# Shaping a nanobody against a bacterial acetyltransferase

Our target is a bacterial ribosomal-protein-alanine N-acetyltransferase: MAFPGELLHNVEIRKMVMADVPVVTALDRAEDPDPWTENIFRHELQLPMSHTLLAFGKREQGDRIAGFITFWMAADEVQLHKIVVSWPVRRRGVARKLFQAMTDQALARNLSRATLEVRRTNEAAVKLYETFGYRVTAVRKGYYDETGEDALIMSAELRPAAKPF

Our starting binder is this nanobody: QVQLQESGGGLVQPGGSLRLSCAASGSVSGILIMGWYRQAPGKQRELVAAIRSTGSAGYADSVKGRFTISRDNAKNTVYLQMNSLKPEDTAVYYCTAMLKGSSNQYWGQGTQVTVSS

Backbone model:
Amino acid sequence: MAFPGELLHNVEIRKMVMADVPVVTALDRAEDPDPWTENIFRHELQLPMSHTLLAFGKREQGDRIAGFITFWMAADEVQLHKIVVSWPVRRRGVARKLFQAMTDQALARNLSRATLEVRRTNEAAVKLYETFGYRVTAVRKGYYDETGEDALIMSAELRPAAKPF
Amino acid sequence: QVQLQESGGGLVQPGGSLRLSCAASGSVSGILIMGWYRQAPGKQRELVAAIRSTGSAGYADSVKGRFTISRDNAKNTVYLQMNSLKPEDTAVYYCTAMLKGSSNQYWGQGTQVTVSS
């Protein structure tokens, strides 16, 4: 279920647990044109290289899921596999926080590279990834079976933030 | 909808190598992830390696640096190259696949790998 059309001010991020599978699956089905099943999310939680973080927005009536990000950290790279944000939560606030949380975990493990795939038509996501230093390095034609859409493969070199003086 | 056929298991000396294959057939155009699990006698089934349709791969800590998972898209086949084998790698190895549009996780019949002098 998507939040009403308001900007969330206090977004908290935590690790997904098995009990979150139904709510994550429902959000994925509601927001992603190529959603994963519950069994896929359960399988990801069992893979030691796979990590899923949830973003929650604070509300007086209780926290609501605002988005999630699933990525693998393996070899010397982080590989983003899915990021979904509730439509009313807007373009970059929650997505940027989730993406930054993934990047922070990759840097803490001294990973040097990052990769992702994204729909060619998802211009907002492409622009977001470009602000993190990603660039298109390949195109996978017909990657999204249900729509026939191409995927862009984007990559970045991970570097710790430069210290001020 | 998906059938998985493993091959390549056998008996090998410590330090040796084996290459496992898993061919997928049937409704293969939705496979999101394929992988290998193993189960030694009296132990729980555990992940060995997994590979996504993009070629992104991950490994259990116990096999990092010794095993390599790869795929041949034209044959819908994944491979597990197992080098520097140890007696602790002795197990039945199972291929698995997950499809985006299916709630099923598919499993092969398993192939025995025995590492023994």
């Amino acid at each position: 279920m998507a939040f009403p059309g308001e900007l969330l001010h206090n977004v908290e991020i935590r690790k997904m647990v098995m009990a979150d599978v139904p709510v994550v699956t429902a959000l994925d089905r509601a927001e992603d044109p190529d959603p994963w099943t519950e069994n896929i999310f359960r399988h990801e939680l069992q893979l030691p290289m796979s990590h899923t973080l949830l973003a929650f927005g604070k509300r007086e009536q209780g926290d609501r899921i605002a988005g999630f990000i699933t990525f693998w950290m393996a070899a010397d790279e982080v590989q983003l596999h899915k990021i979904v944000v509730s439509w009313p939560v807007r373009r970059r606030g929650v997505a940027r926080k989730l993406f930054q949380a993934m990047t922070d975990q990759a840097l803490a493990r001294n990973l040097s590279r990052a990769t992702l795939e994204v729909r060619r038509t998802n211009e907002a996501a492409v622009k977001l990834y470009e602000t993190f230093g990603y660039r298109v390095t390949a195109v996978r034609k017909g990657y999204y079976d249900e729509t026939g859409e191409d995927a862009l493969i984007m990559s970045a070199e991970l570097r710790p933030a430069a210290k001020p003086f | 909808q998906v059938q998985l056929q493993e091959s390549g298991g056998g008996l090998v000396q410590p330090g040796g190598s084996l290459r496992l294959s898993c061919a997928a057939s049937g409704s293969v155009s939705g496979i999101l992830i394929m992988g290998w699990y193993r189960q030694a006698p009296g132990k729980q089934r555990e992940l060995v390696a997994a590979i996504r349709s993009t070629g992104s791969a991950g490994y259990a800590d116990s096999v990092k640096g010794r095993f390599t998972i790869s795929r041949d898209n034209a044959k819908n086949t994944v491979y597990l190259q197992m080098n520097s084998l140890k007696p602790e790698d002795t197990a039945v190895y199972y291929c698995t696949a997950m499809l985006k549009g299916s709630s099923n996780q598919y499993w092969g019949q398993g192939t025995q790998v025995t590492v023994s002098s």

On the target, the site includes helical residues N39, I40, H43 and E44, strand residues such as W72, Q79, H81, E117 and R140, and loops carrying D34, W36, M49 and Y143. All structures and binding effects here are inferred by computation, not observed in experiments.

Numbering runs sequentially along each chain and follows no antibody scheme. We build each mutant from the best design so far, the template, and compare the two.

## 1. G30→H and A50→V

We begin with two small binder residues. G30, in CDR1, grazes target D145, and A50, in CDR2, grazes target W72.

With both enlarged, the mutant ranks about the same, so the template stays. H30 rests against D145, and V50 reaches target L47, M49 and W72. The binder's own L47 loses M49, so gains and losses may cancel.

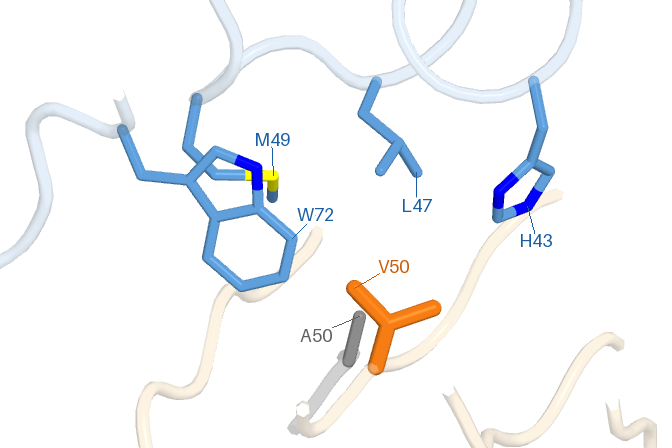
A50→V beside target H43, L47, M49 and W72, with the old side chain gray, the new one orange and target residues blue. Only one of the repeated predictions is pictured each time, with dashes for its possible hydrogen bonds; some don't hold up in repeat predictions, and the text doesn't count them.

## 2. M98→N

In CDR3, M98 lies against N39, I40 and H43 of the target helix. Asparagine here makes a far poorer predicted binder.

N98 keeps only H43. A shorter, polar side chain probably cannot cover the greasy surface around I40.

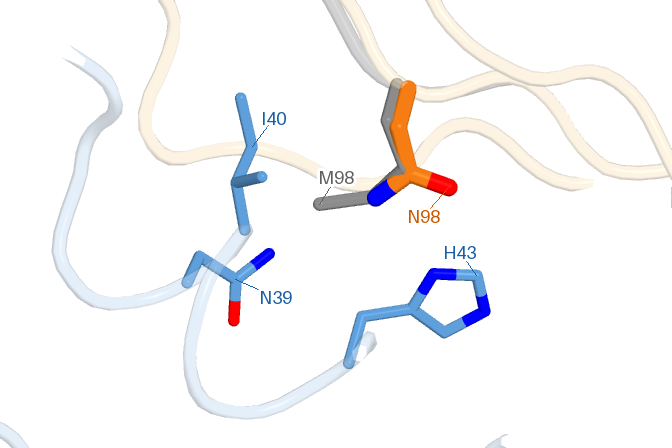
M98→N beside target N39, I40 and H43.

## 3. S56→N

Now take S56, which sits in CDR2 against target Q79. The asparagine mutant ranks worse.

N56 hydrogen-bonds to Q79 and touches target W72, but binder R52 loses target W36, and binder T54 loses target E117. The extra bulk may unsettle its neighbors.

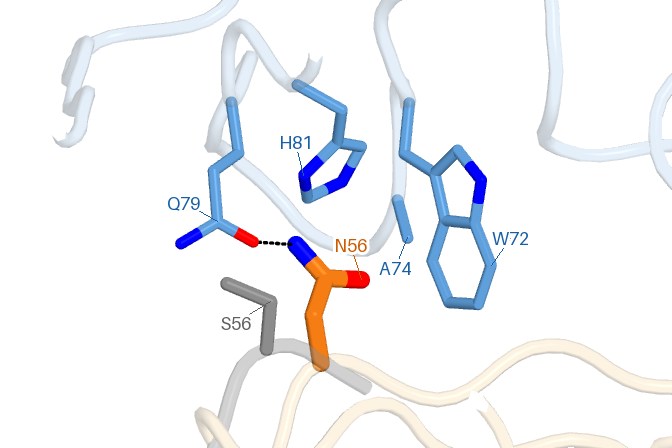
S56→N beside target W72, A74, Q79 and H81.

## 4. S53→A and T54→V

These swaps remove two hydroxyls from CDR2. S53 makes a backbone hydrogen bond with target R140, and T54 leans on target E117 and Y143.

The result is a poorer predicted binder. V54 keeps the threonine's contacts, while A53 trades the R140 bond for contact with Y143. This polar patch may prefer hydroxyls, though we cannot separate the swaps.

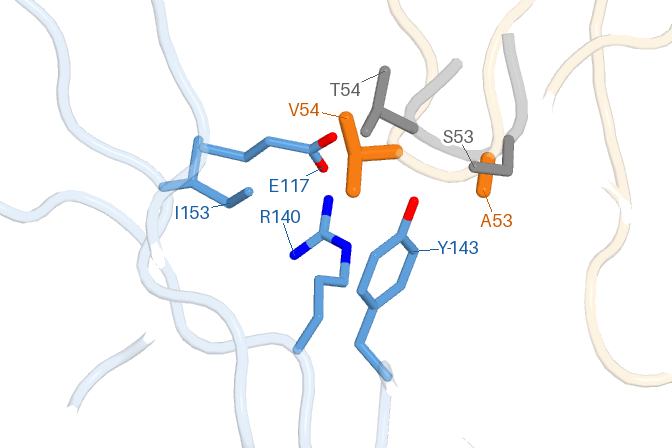
S53→A and T54→V beside target E117, R140, Y143 and I153.

## 5. L32→S

Back in CDR1, L32 nestles against target W36 and I40. With serine there, the design ranks worse.

S32 finds no lasting partner, which probably leaves that hydrophobic patch less well buried.

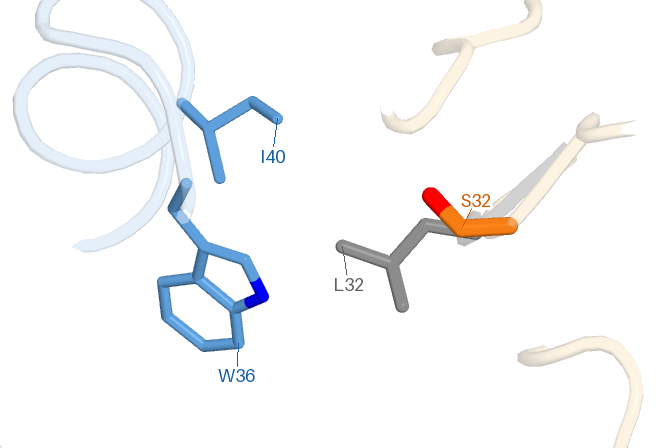
L32→S beside target W36 and I40.

## 6. I33→E and G58→L

I33, in CDR1, contacts target H43 and W72. G58, in CDR2, just brushes target M49, W72 and A74.

This pair ranks far worse, and the nanobody cannot be placed reliably on the target. A buried charge at 33 or crowding at 58 could each be responsible.

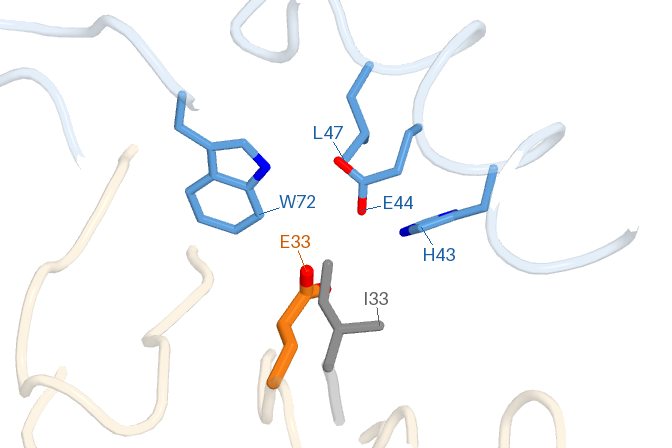
I33→E beside target H43, E44, L47 and W72.

## 7. S102→W

S102 links CDR3 to target T37 through a backbone hydrogen bond. Tryptophan gives us a far poorer predicted binder.

W102 loses that bond and only skims target T37 and I40. Despite new hydrogen bonds elsewhere, binder L32, R52 and T54 all lose some packing, suggesting that the large ring shifts the fit.

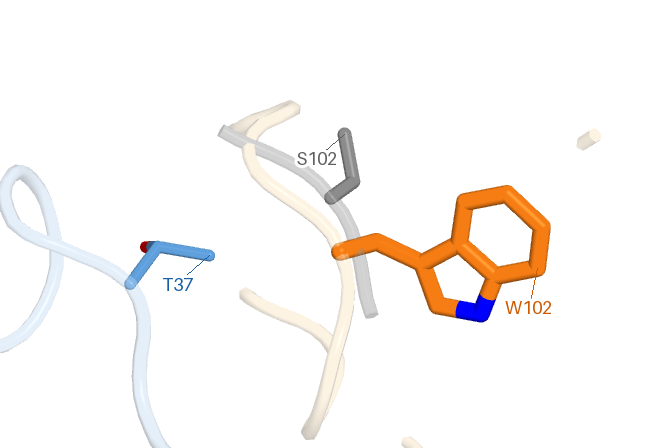
S102→W beside target T37.

## 8. G58→L

Here is the CDR2 glycine swap alone, at its light contact with target M49, W72 and A74. It ranks far worse.

Again no reliable bound arrangement emerges, so there is probably no room for leucine. This swap could account for mutant 6, which leaves the effect of I33→E unknown.

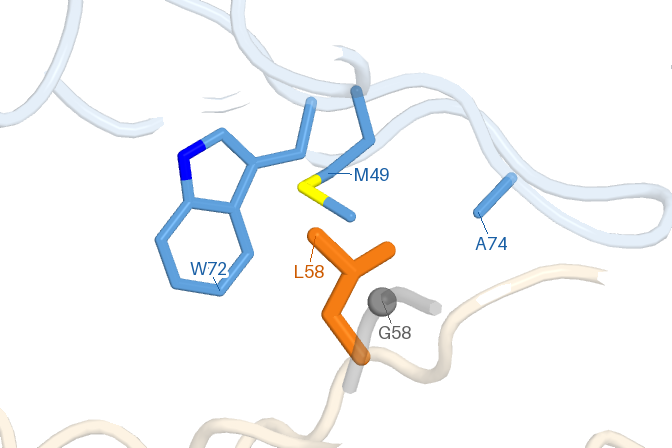
G58→L beside target M49, W72 and A74.

## 9. S53→D and S103→W

Both serines make backbone hydrogen bonds, S53 in CDR2 with target R140, and S103 in CDR3 with target N39.

The double mutant is a far poorer predicted binder. Its position on the target is too uncertain to tell us whether the charge, the bulk or both are at fault.

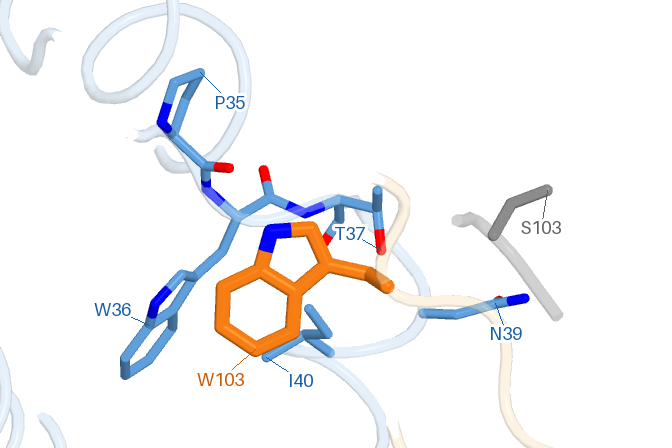
S103→W, laid onto the template's pose, beside target P35, W36, T37, N39 and I40.

## 10. S53→F

Next we put an aromatic ring at binder position 53, the backbone partner of target R140. This mutant ranks worse.

F53 lies against target E117, R140 and Y143, but the hydrogen bond is gone. A nonpolar ring among charged side chains seems a poor exchange.

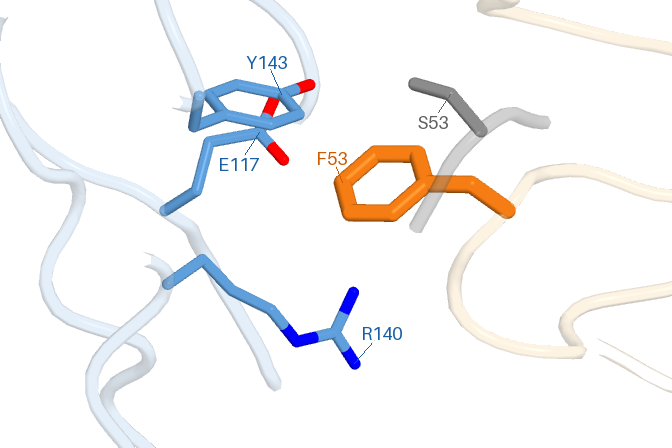
S53→F beside target E117, R140 and Y143.

## 11. S53→D

What about aspartate alone at that same contact with target R140? We get a poorer predicted binder.

D53 keeps the backbone bond and hydrogen-bonds to target Y143, but sits near target E117, which likely repels it. Binder R52 also loses target W36 and its salt bridge to target E44. The drop is smaller than in mutant 9, suggesting that S103→W added harm there.

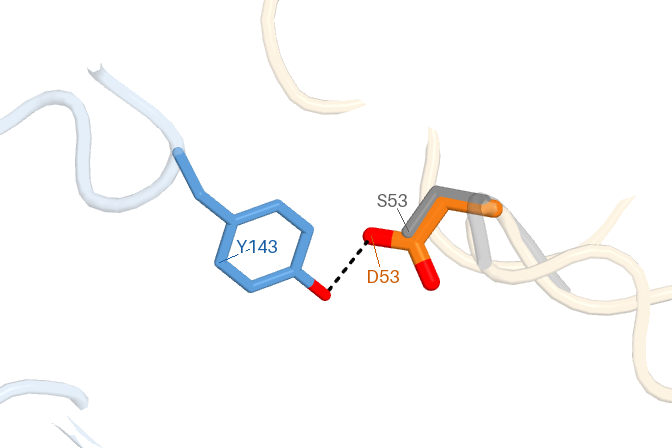
S53→D beside target Y143.

## 12. R52→F

Our template is still the starting design. Its CDR2 residue R52 lies against target W36, W72 and H81, hydrogen-bonds to H81 and forms the salt bridge with E44.

Phenylalanine ranks better, and this mutant becomes the template. F52 keeps the packing without either polar bond, while binder K100 gains target W36 and binder S56 hydrogen-bonds to target Q79. A ring plausibly suits this aromatic pocket, where the salt bridge may not repay the cost of burying arginine.

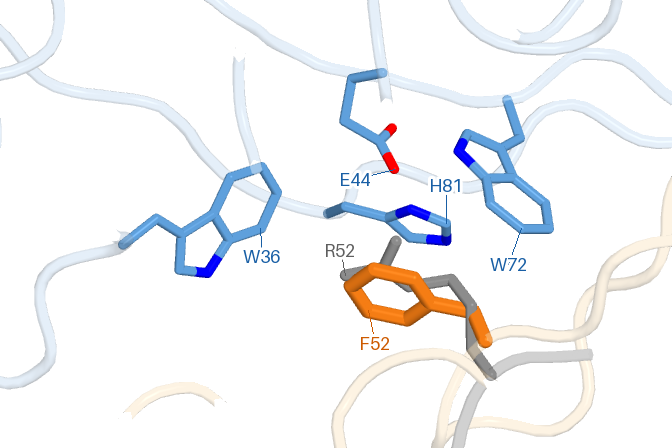
R52→F beside target W36, E44, W72 and H81.

## 13. T54→S

In the new template, T54 of CDR2 touches target E117, hydrogen-bonds to Q79 and makes a backbone bond with R140.

Serine ranks about level, and we keep the template. S54 only brushes target H81, E117 and R140. The contacts do not explain why so little changes.

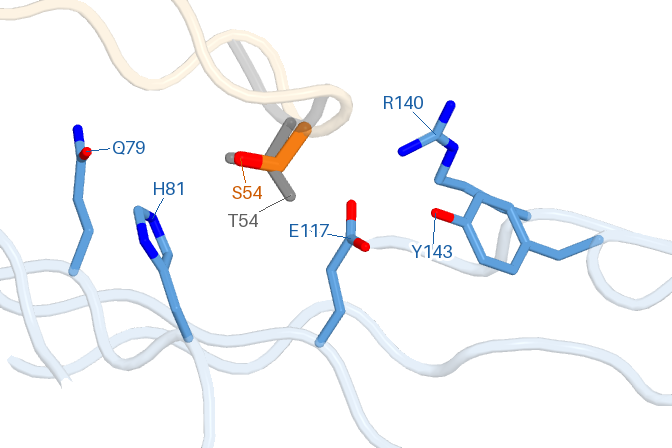
T54→S beside target Q79, H81, E117, R140 and Y143.

## 14. T54→S and M98→L

The same serine swap, near target Q79, E117 and R140, now comes with leucine in CDR3, where M98 covers target N39, I40 and H43.

This is a better predicted binder, and both swaps carry forward. S54 retains the R140 backbone bond, and L98 touches the same residues as methionine. Since T54→S alone is neutral, leucine likely brings the gain, perhaps by covering the helix with a less flexible hydrophobic side chain.

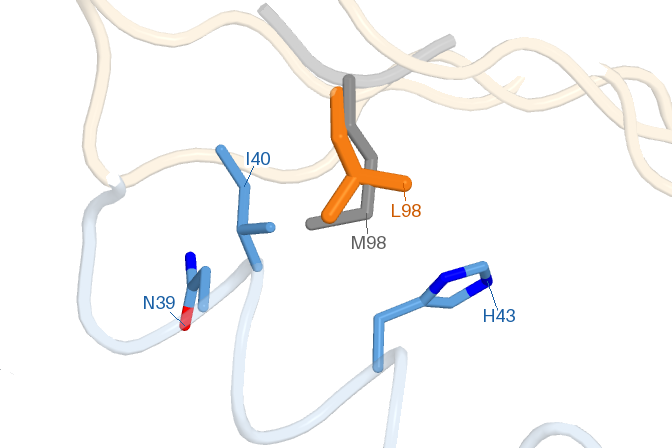
M98→L beside target N39, I40 and H43.

## 15. F52→H and Q105→T

F52, in CDR2, sits among target W36, W72 and H81. Q105, in CDR3, now only skims target N39 and H43.

The mutant ranks better and becomes the template. H52 gives up W36, stays against W72 and H81, and hydrogen-bonds to H81. T105 hydrogen-bonds to N39, which binder L98 and S103 release, and binder S54 moves from target R140 to Q79 and H81. Histidine may combine ring packing with polar bonding, while threonine may anchor the helix, but neither swap can be credited alone.

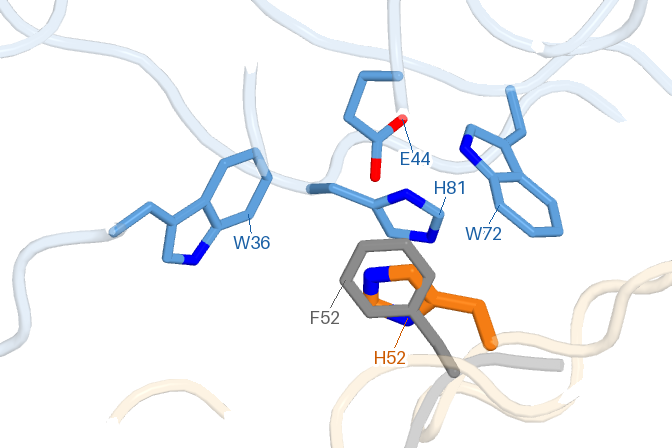
F52→H beside target W36, E44, W72 and H81.

## What this target wants

The best design carries R52→H, T54→S, M98→L and Q105→T. It ranks far better than the start, and its interface is predicted with confidence.

Here is its sequence: QVQLQESGGGLVQPGGSLRLSCAASGSVSGILIMGWYRQAPGKQRELVAAIHSSGSAGYADSVKGRFTISRDNAKNTVYLQMNSLKPEDTAVYYCTALLKGSSNTYWGQGTQVTVSS

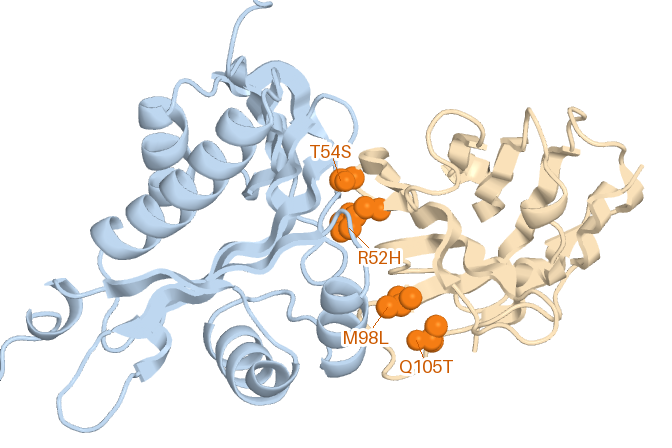
The final complex, with the target pale blue, the binder pale orange and side chains that differ from the start as orange spheres.

The predictions favor hydrophobic cover around target I40, with binder L32 also reaching W36 and binder L98 reaching H43. At binder position 52 they favor a ring over arginine, facing target W72 and H81. Small hydroxyl residues fit at 53, 54 and 56, and the best design has threonine at 105, bonded to target N39. Binder Y37 hydrogen-bonds to target H43, K100 pairs with target D34, and I33 meets target W72, though none is tested alone.

The predictions disfavor short polar residues at binder positions 32 and 98, an acid or a large ring at 53, and added bulk at 56, 58, 102 and probably 103. Against this target, matching each side chain's size and chemistry to its patch appears to matter more than adding contacts.